Ranking antibody Fv variants against the toxin RelE

The target is the addiction module toxin RelE from Pseudomonadota, possibly a single domain of it: MKVFWTRDAQQDRLDIWEYLASENPGAAAHMDILFSTTAARLRSFPMMGKPGRIPGTRELIPHESYRLVYQIEADVLWVLALVHTSRMWPPLGDDQRHQQ

The starting Fv is: VH: QVQLVESGGGVVRPGRSLRLSCAASGFTFSNYKMNWVRQAPGKGLEWVAYINAILLTAYYRDSVKGRFTISRDDSKNTLYLQMNSLRTEDTAVYYCARGIDSITIELWDYGAMEVWGLGTTVTVSS VL: DIVMTQSPLSLSVTPGEPASISCRSSQSLLTEAGEIALDWYLQKPGHSPQLLIYLASKRASGVPDRFSGSGSGTEYTLKISRVEAEDVGVYYCMQSARIPITFGQGTKLEIK

Binder residues are marked HC (heavy chain) or LC (light chain), and unmarked residues belong to RelE. Numbering is sequential along each chain and follows no antibody scheme. Nothing here is measured: structures and outcomes alike are computed predictions.

The site includes a polar helix carrying Arg7, Asp8, Gln11 and Asp12, neighbouring strands carrying Phe4, Glu73, Trp78 and Leu80, and loops carrying Ile54, Trp89 and Pro91. Each trial edits the baseline, meaning the best design so far.

Trial 1 is HC Tyr50Phe, computed to be strongly negative for binding. This CDR-H2 tyrosine lies against Arg7 and Asp8 and hydrogen bonds to both. Phenylalanine keeps the ring, yet the variant cannot be placed reliably on RelE. Since only the hydroxyl is removed, its hydrogen bonds probably help anchor the Fv to the helix.

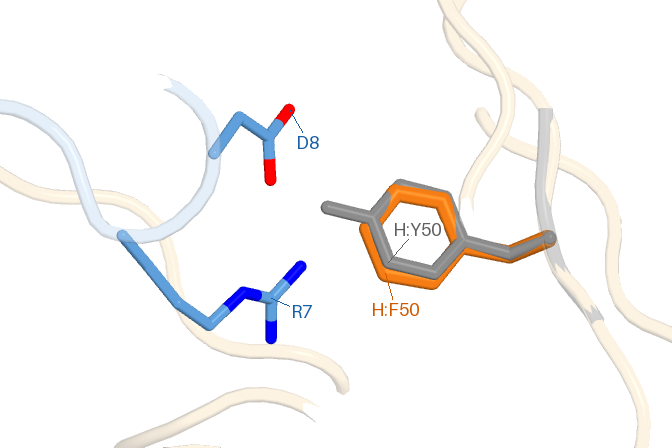
HC Tyr50Phe is overlaid on the baseline pose, with the old side chain gray, the new one orange, and target Arg7 and Asp8 blue. Here and below, any dashes link polar atoms that lie close in one sampled model; the text counts only contacts that most of the models share.

Trial 2 is LC Ala97Asp, and its predicted hold on the target is about as firm as the baseline's. Both side chains only graze Arg7 from CDR-L3, so the added carboxylate gains no salt bridge. Elsewhere, HC Thr57 loses contact with Trp89, and HC Asp73 with the like-charged Asp95. The edit is not kept.

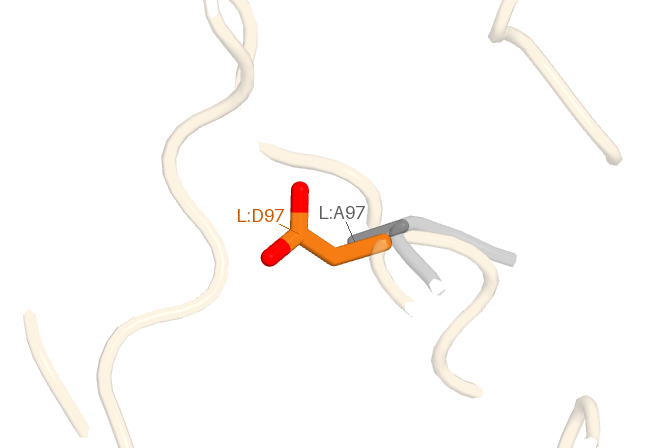
LC Ala97Asp is shown with no target residue near enough to draw.

In trial 3, with LC Ser96Trp in place, the Fv is expected to bind about the same. This position hydrogen bonds to Arg7 through its backbone before and after, which may explain why a much larger side chain is tolerated. HC Ile105 gains contact with Leu80, while HC Glu106 and HC Asp109 come near the like charges of Glu73 and Asp8. The baseline keeps its serine.

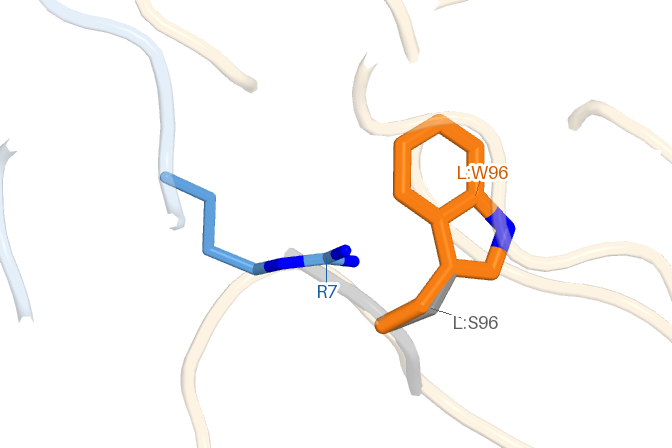
LC Ser96Trp is shown beside target Arg7.

Trial 4 is LC Ile101Leu, and modelled binding is stronger than in the baseline. Either isomer makes only glancing contact with Arg7, so the contacts do not explain the gain. Different branching might help CDR-L3 settle, but that is a guess. The edit is carried forward.

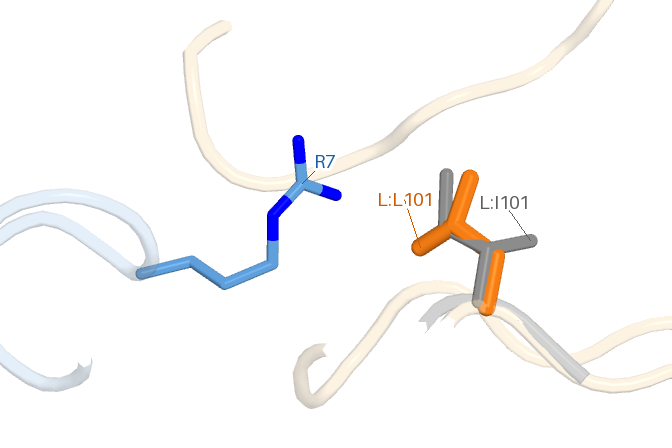
LC Ile101Leu is shown near target Arg7.

Trial 5 combines HC Tyr50Asn, HC Leu55Phe and HC Tyr110Glu: predicted binding is far weaker, with no dependable pose. In the baseline, HC Tyr50 bonds to Arg7 and Asp8, HC Leu55 rests on Leu80 and Trp89, and HC Tyr110 brushes Arg7. Trial 1 makes the loss of HC Tyr50 a likely contributor, but the effects cannot be separated. None of the edits is kept.

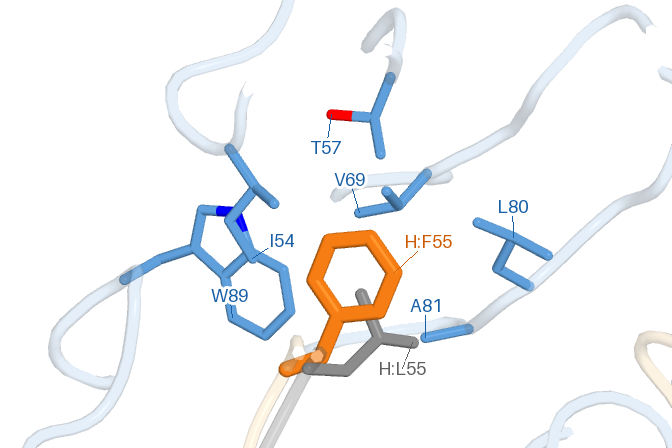
HC Leu55Phe is overlaid on the baseline pose among target residues including Ile54, Leu80 and Trp89.

Trial 6 combines HC Tyr50Gln, LC Glu32Pro and LC Ala33Ile, which compute as strongly negative for binding. Besides removing the tyrosine, they alter CDR-L1, where LC Glu32 touches Phe4 and Trp78 and hydrogen bonds to the Trp5 backbone, and LC Ala33 sits against Trp78. Proline lacks a polar side chain and isoleucine could crowd Trp78, but without a trustworthy complex the cause stays open. The set is dropped.

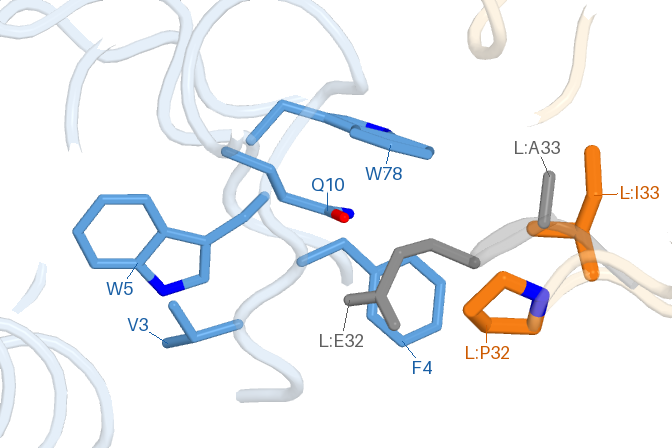
LC Glu32Pro and LC Ala33Ile are overlaid on the baseline pose near target Phe4, Trp5 and Trp78.

Trial 7 is HC Asp109Thr, whose predicted hold is neither clearly firmer nor looser. The CDR-H3 aspartate contacts Thr6 and Arg7 and hydrogen bonds to the Arg7 backbone. Threonine gives these up and leans on Trp78 instead, perhaps an even trade. The aspartate stays.

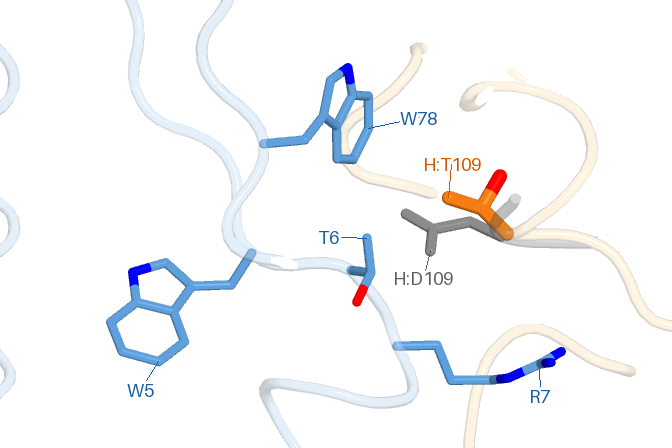
HC Asp109Thr is shown with target Trp5, Thr6, Arg7 and Trp78.

In trial 8, with HC Tyr59Thr, the Fv is expected to bind far worse. This CDR-H2 tyrosine lies along Asp8, Gln11 and Asp12 and hydrogen bonds to Asp12. The threonine variant finds no convincing placement. It still offers a hydroxyl, but probably on too short a side chain to span that stretch of helix.

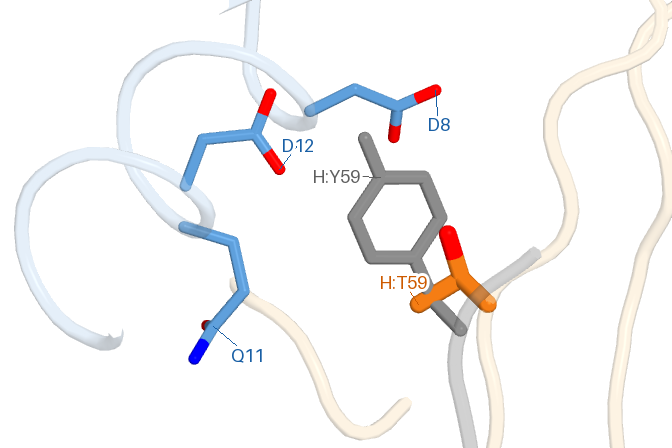
HC Tyr59Thr is shown with target Asp8, Gln11 and Asp12.

Trial 9 is HC Tyr59Met, and modelled binding is much weaker than in the baseline. Methionine still reaches Asp8 and Gln11 but loses both the packing and the hydrogen bond at Asp12. Length and hydrophobic surface alone seem insufficient.

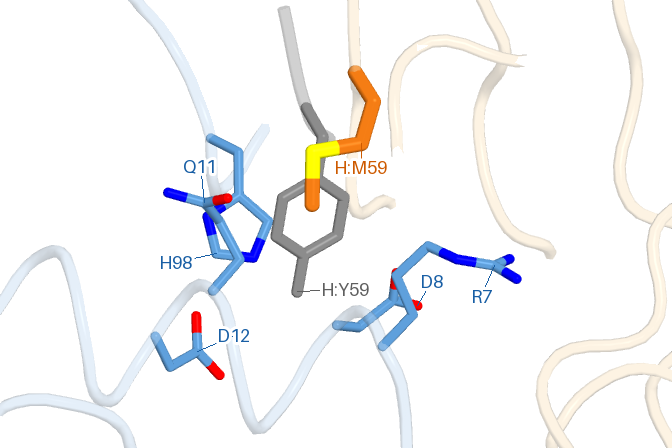
HC Tyr59Met is shown among target residues including Asp8, Gln11 and Asp12.

Trial 10 is LC Ile99Asp: predicted binding is far weaker. The CDR-L3 isoleucine nestles against Arg7 and Gln11, whereas the variant has no reliable pose. An acid beside arginine can look attractive, but arginine and glutamine also have aliphatic stems. Aspartate probably covers those poorly, and it may be repelled by nearby Asp8. The isoleucine stays.

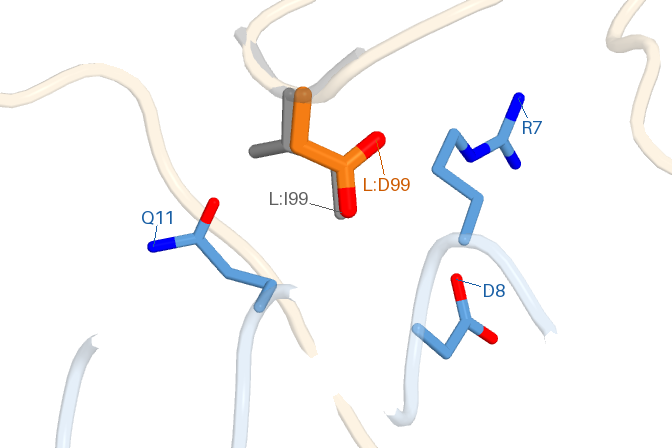
LC Ile99Asp is overlaid on the baseline pose beside target Arg7, Asp8 and Gln11.

Trial 11 is HC Tyr59His, computed to be negative for binding. Like methionine, histidine keeps the Asp8 and Gln11 contacts and loses Asp12. Its penalty is smaller, which suggests that a flat aromatic ring does part of tyrosine's job.

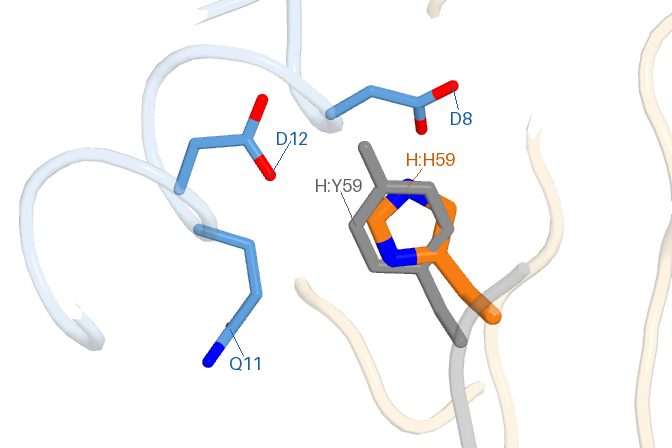
HC Tyr59His is shown beside target Asp8, Gln11 and Asp12.

Trial 12 is HC Tyr59Asn, and the predicted hold is far looser, with no well-defined complex. Asparagine can hydrogen bond, but like threonine it lacks the ring and reach that appear to matter along Asp8, Gln11 and Asp12. The baseline retains HC Tyr59.

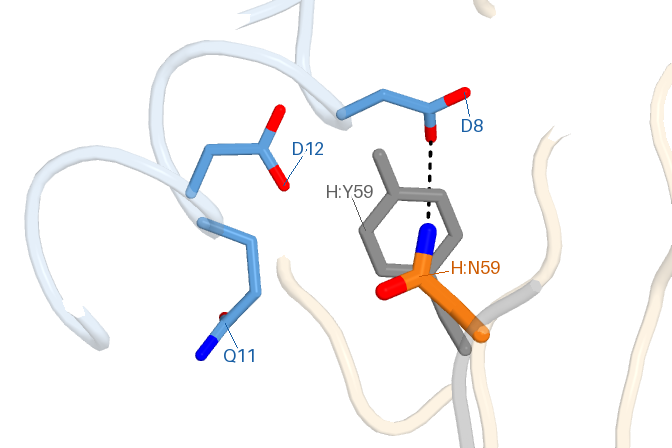
HC Tyr59Asn is shown near target Asp8, Gln11 and Asp12.

In trial 13, with HC Tyr50Asn, HC Leu56Glu and LC Glu32Leu, the Fv is expected to bind far worse, and its placement is uncertain. The edits replace the tyrosine that bonds to Arg7 and Asp8, put a charge where leucine skims Pro91, and remove the glutamate that bonds to the Trp5 backbone. Losing HC Tyr50 could be enough, so this says little about the other two edits. All are discarded.

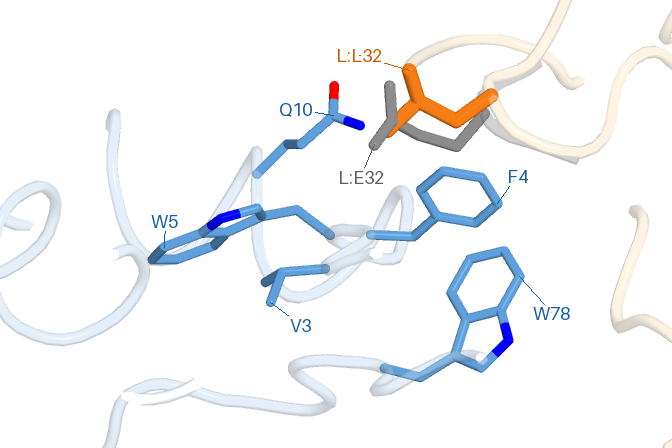
LC Glu32Leu is overlaid on the baseline pose near target Phe4, Trp5 and Trp78.

Trial 14 is HC Tyr110Ala, and modelled binding is stronger than in the baseline. This CDR-H3 position hardly meets Arg7 with either side chain, so the contacts offer no explanation. Removing a bulky ring may give the loop room to settle. The edit joins LC Ile101Leu in the baseline.

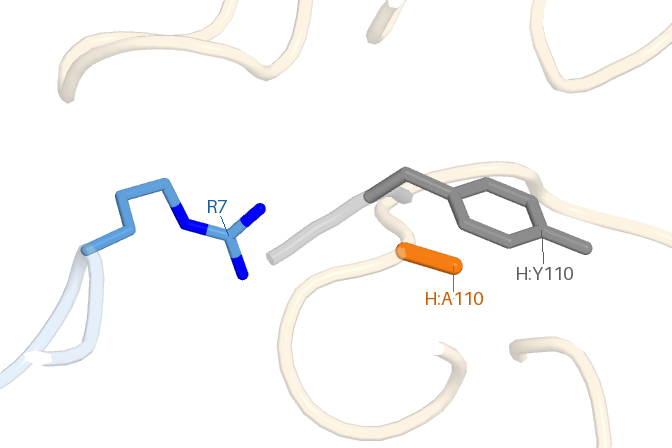
HC Tyr110Ala is shown near target Arg7.

Trial 15 combines HC Ile54Arg, HC Ile105Pro and LC Ser96Gly: predicted binding is stronger. HC Ile54 only grazes the target's own Ile54, while the longer arginine lies against it and hydrogen bonds to Gln71 and the Pro55 backbone. HC Pro105 keeps the isoleucine's contact with Glu73 but loses Trp78, and LC Gly96 preserves the backbone hydrogen bond to Arg7.

Elsewhere, framework HC Arg19 gains a salt bridge with Asp94 and HC Trp108 reaches Gln71, although HC Asp73 comes near the like-charged Asp95 and the HC Asp109 backbone loses a hydrogen bond to Arg7. The new arginine is a tempting explanation, but no variant isolates it. All three edits are kept.

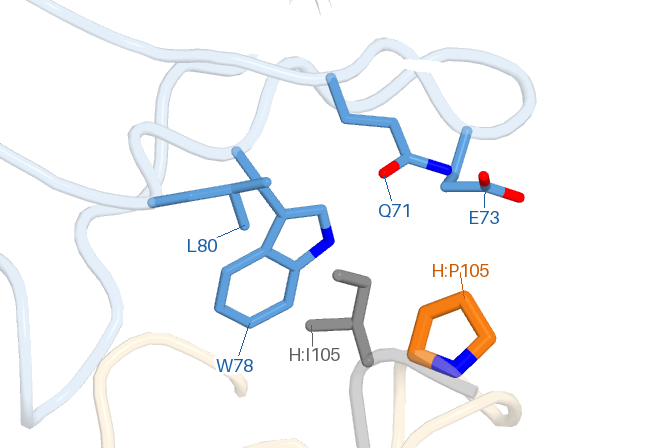
HC Ile105Pro is shown with target Gln71, Glu73, Trp78 and Leu80.

The best design overall carries HC Ile54Arg, HC Ile105Pro, HC Tyr110Ala, LC Ser96Gly and LC Ile101Leu. It has a confidently modelled interface and is predicted to bind far better than the start: VH: QVQLVESGGGVVRPGRSLRLSCAASGFTFSNYKMNWVRQAPGKGLEWVAYINARLLTAYYRDSVKGRFTISRDDSKNTLYLQMNSLRTEDTAVYYCARGIDSITPELWDAGAMEVWGLGTTVTVSS VL: DIVMTQSPLSLSVTPGEPASISCRSSQSLLTEAGEIALDWYLQKPGHSPQLLIYLASKRASGVPDRFSGSGSGTEYTLKISRVEAEDVGVYYCMQGARIPLTFGQGTKLEIK

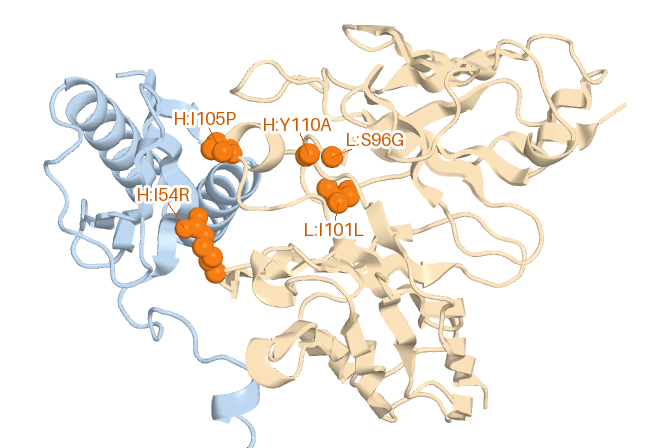
The final complex shows RelE in pale blue and the Fv in pale orange, with side chains that differ from the start as orange spheres.

The predictions favor a binder that both covers RelE's polar helix and hydrogen bonds to it. That means tyrosine at HC 50 for Arg7 and Asp8, tyrosine at HC 59 to reach Asp12, and a hydrophobic side chain such as isoleucine at LC 99 against Arg7 and Gln11. HC Leu55 and HC Trp108 cover the hydrophobic surface around Leu80 in the model, though neither is tested alone.

Around that core, the predictions prefer leucine at LC 101 and alanine at HC 110, while LC 96, which bonds through its backbone, accepts very different sizes. HC Arg54, HC Pro105 and LC Gly96 are supported only as a set. The changes to avoid are removing the hydroxyl at HC 50, putting a shorter or nonaromatic residue at HC 59, and placing aspartate at LC 99.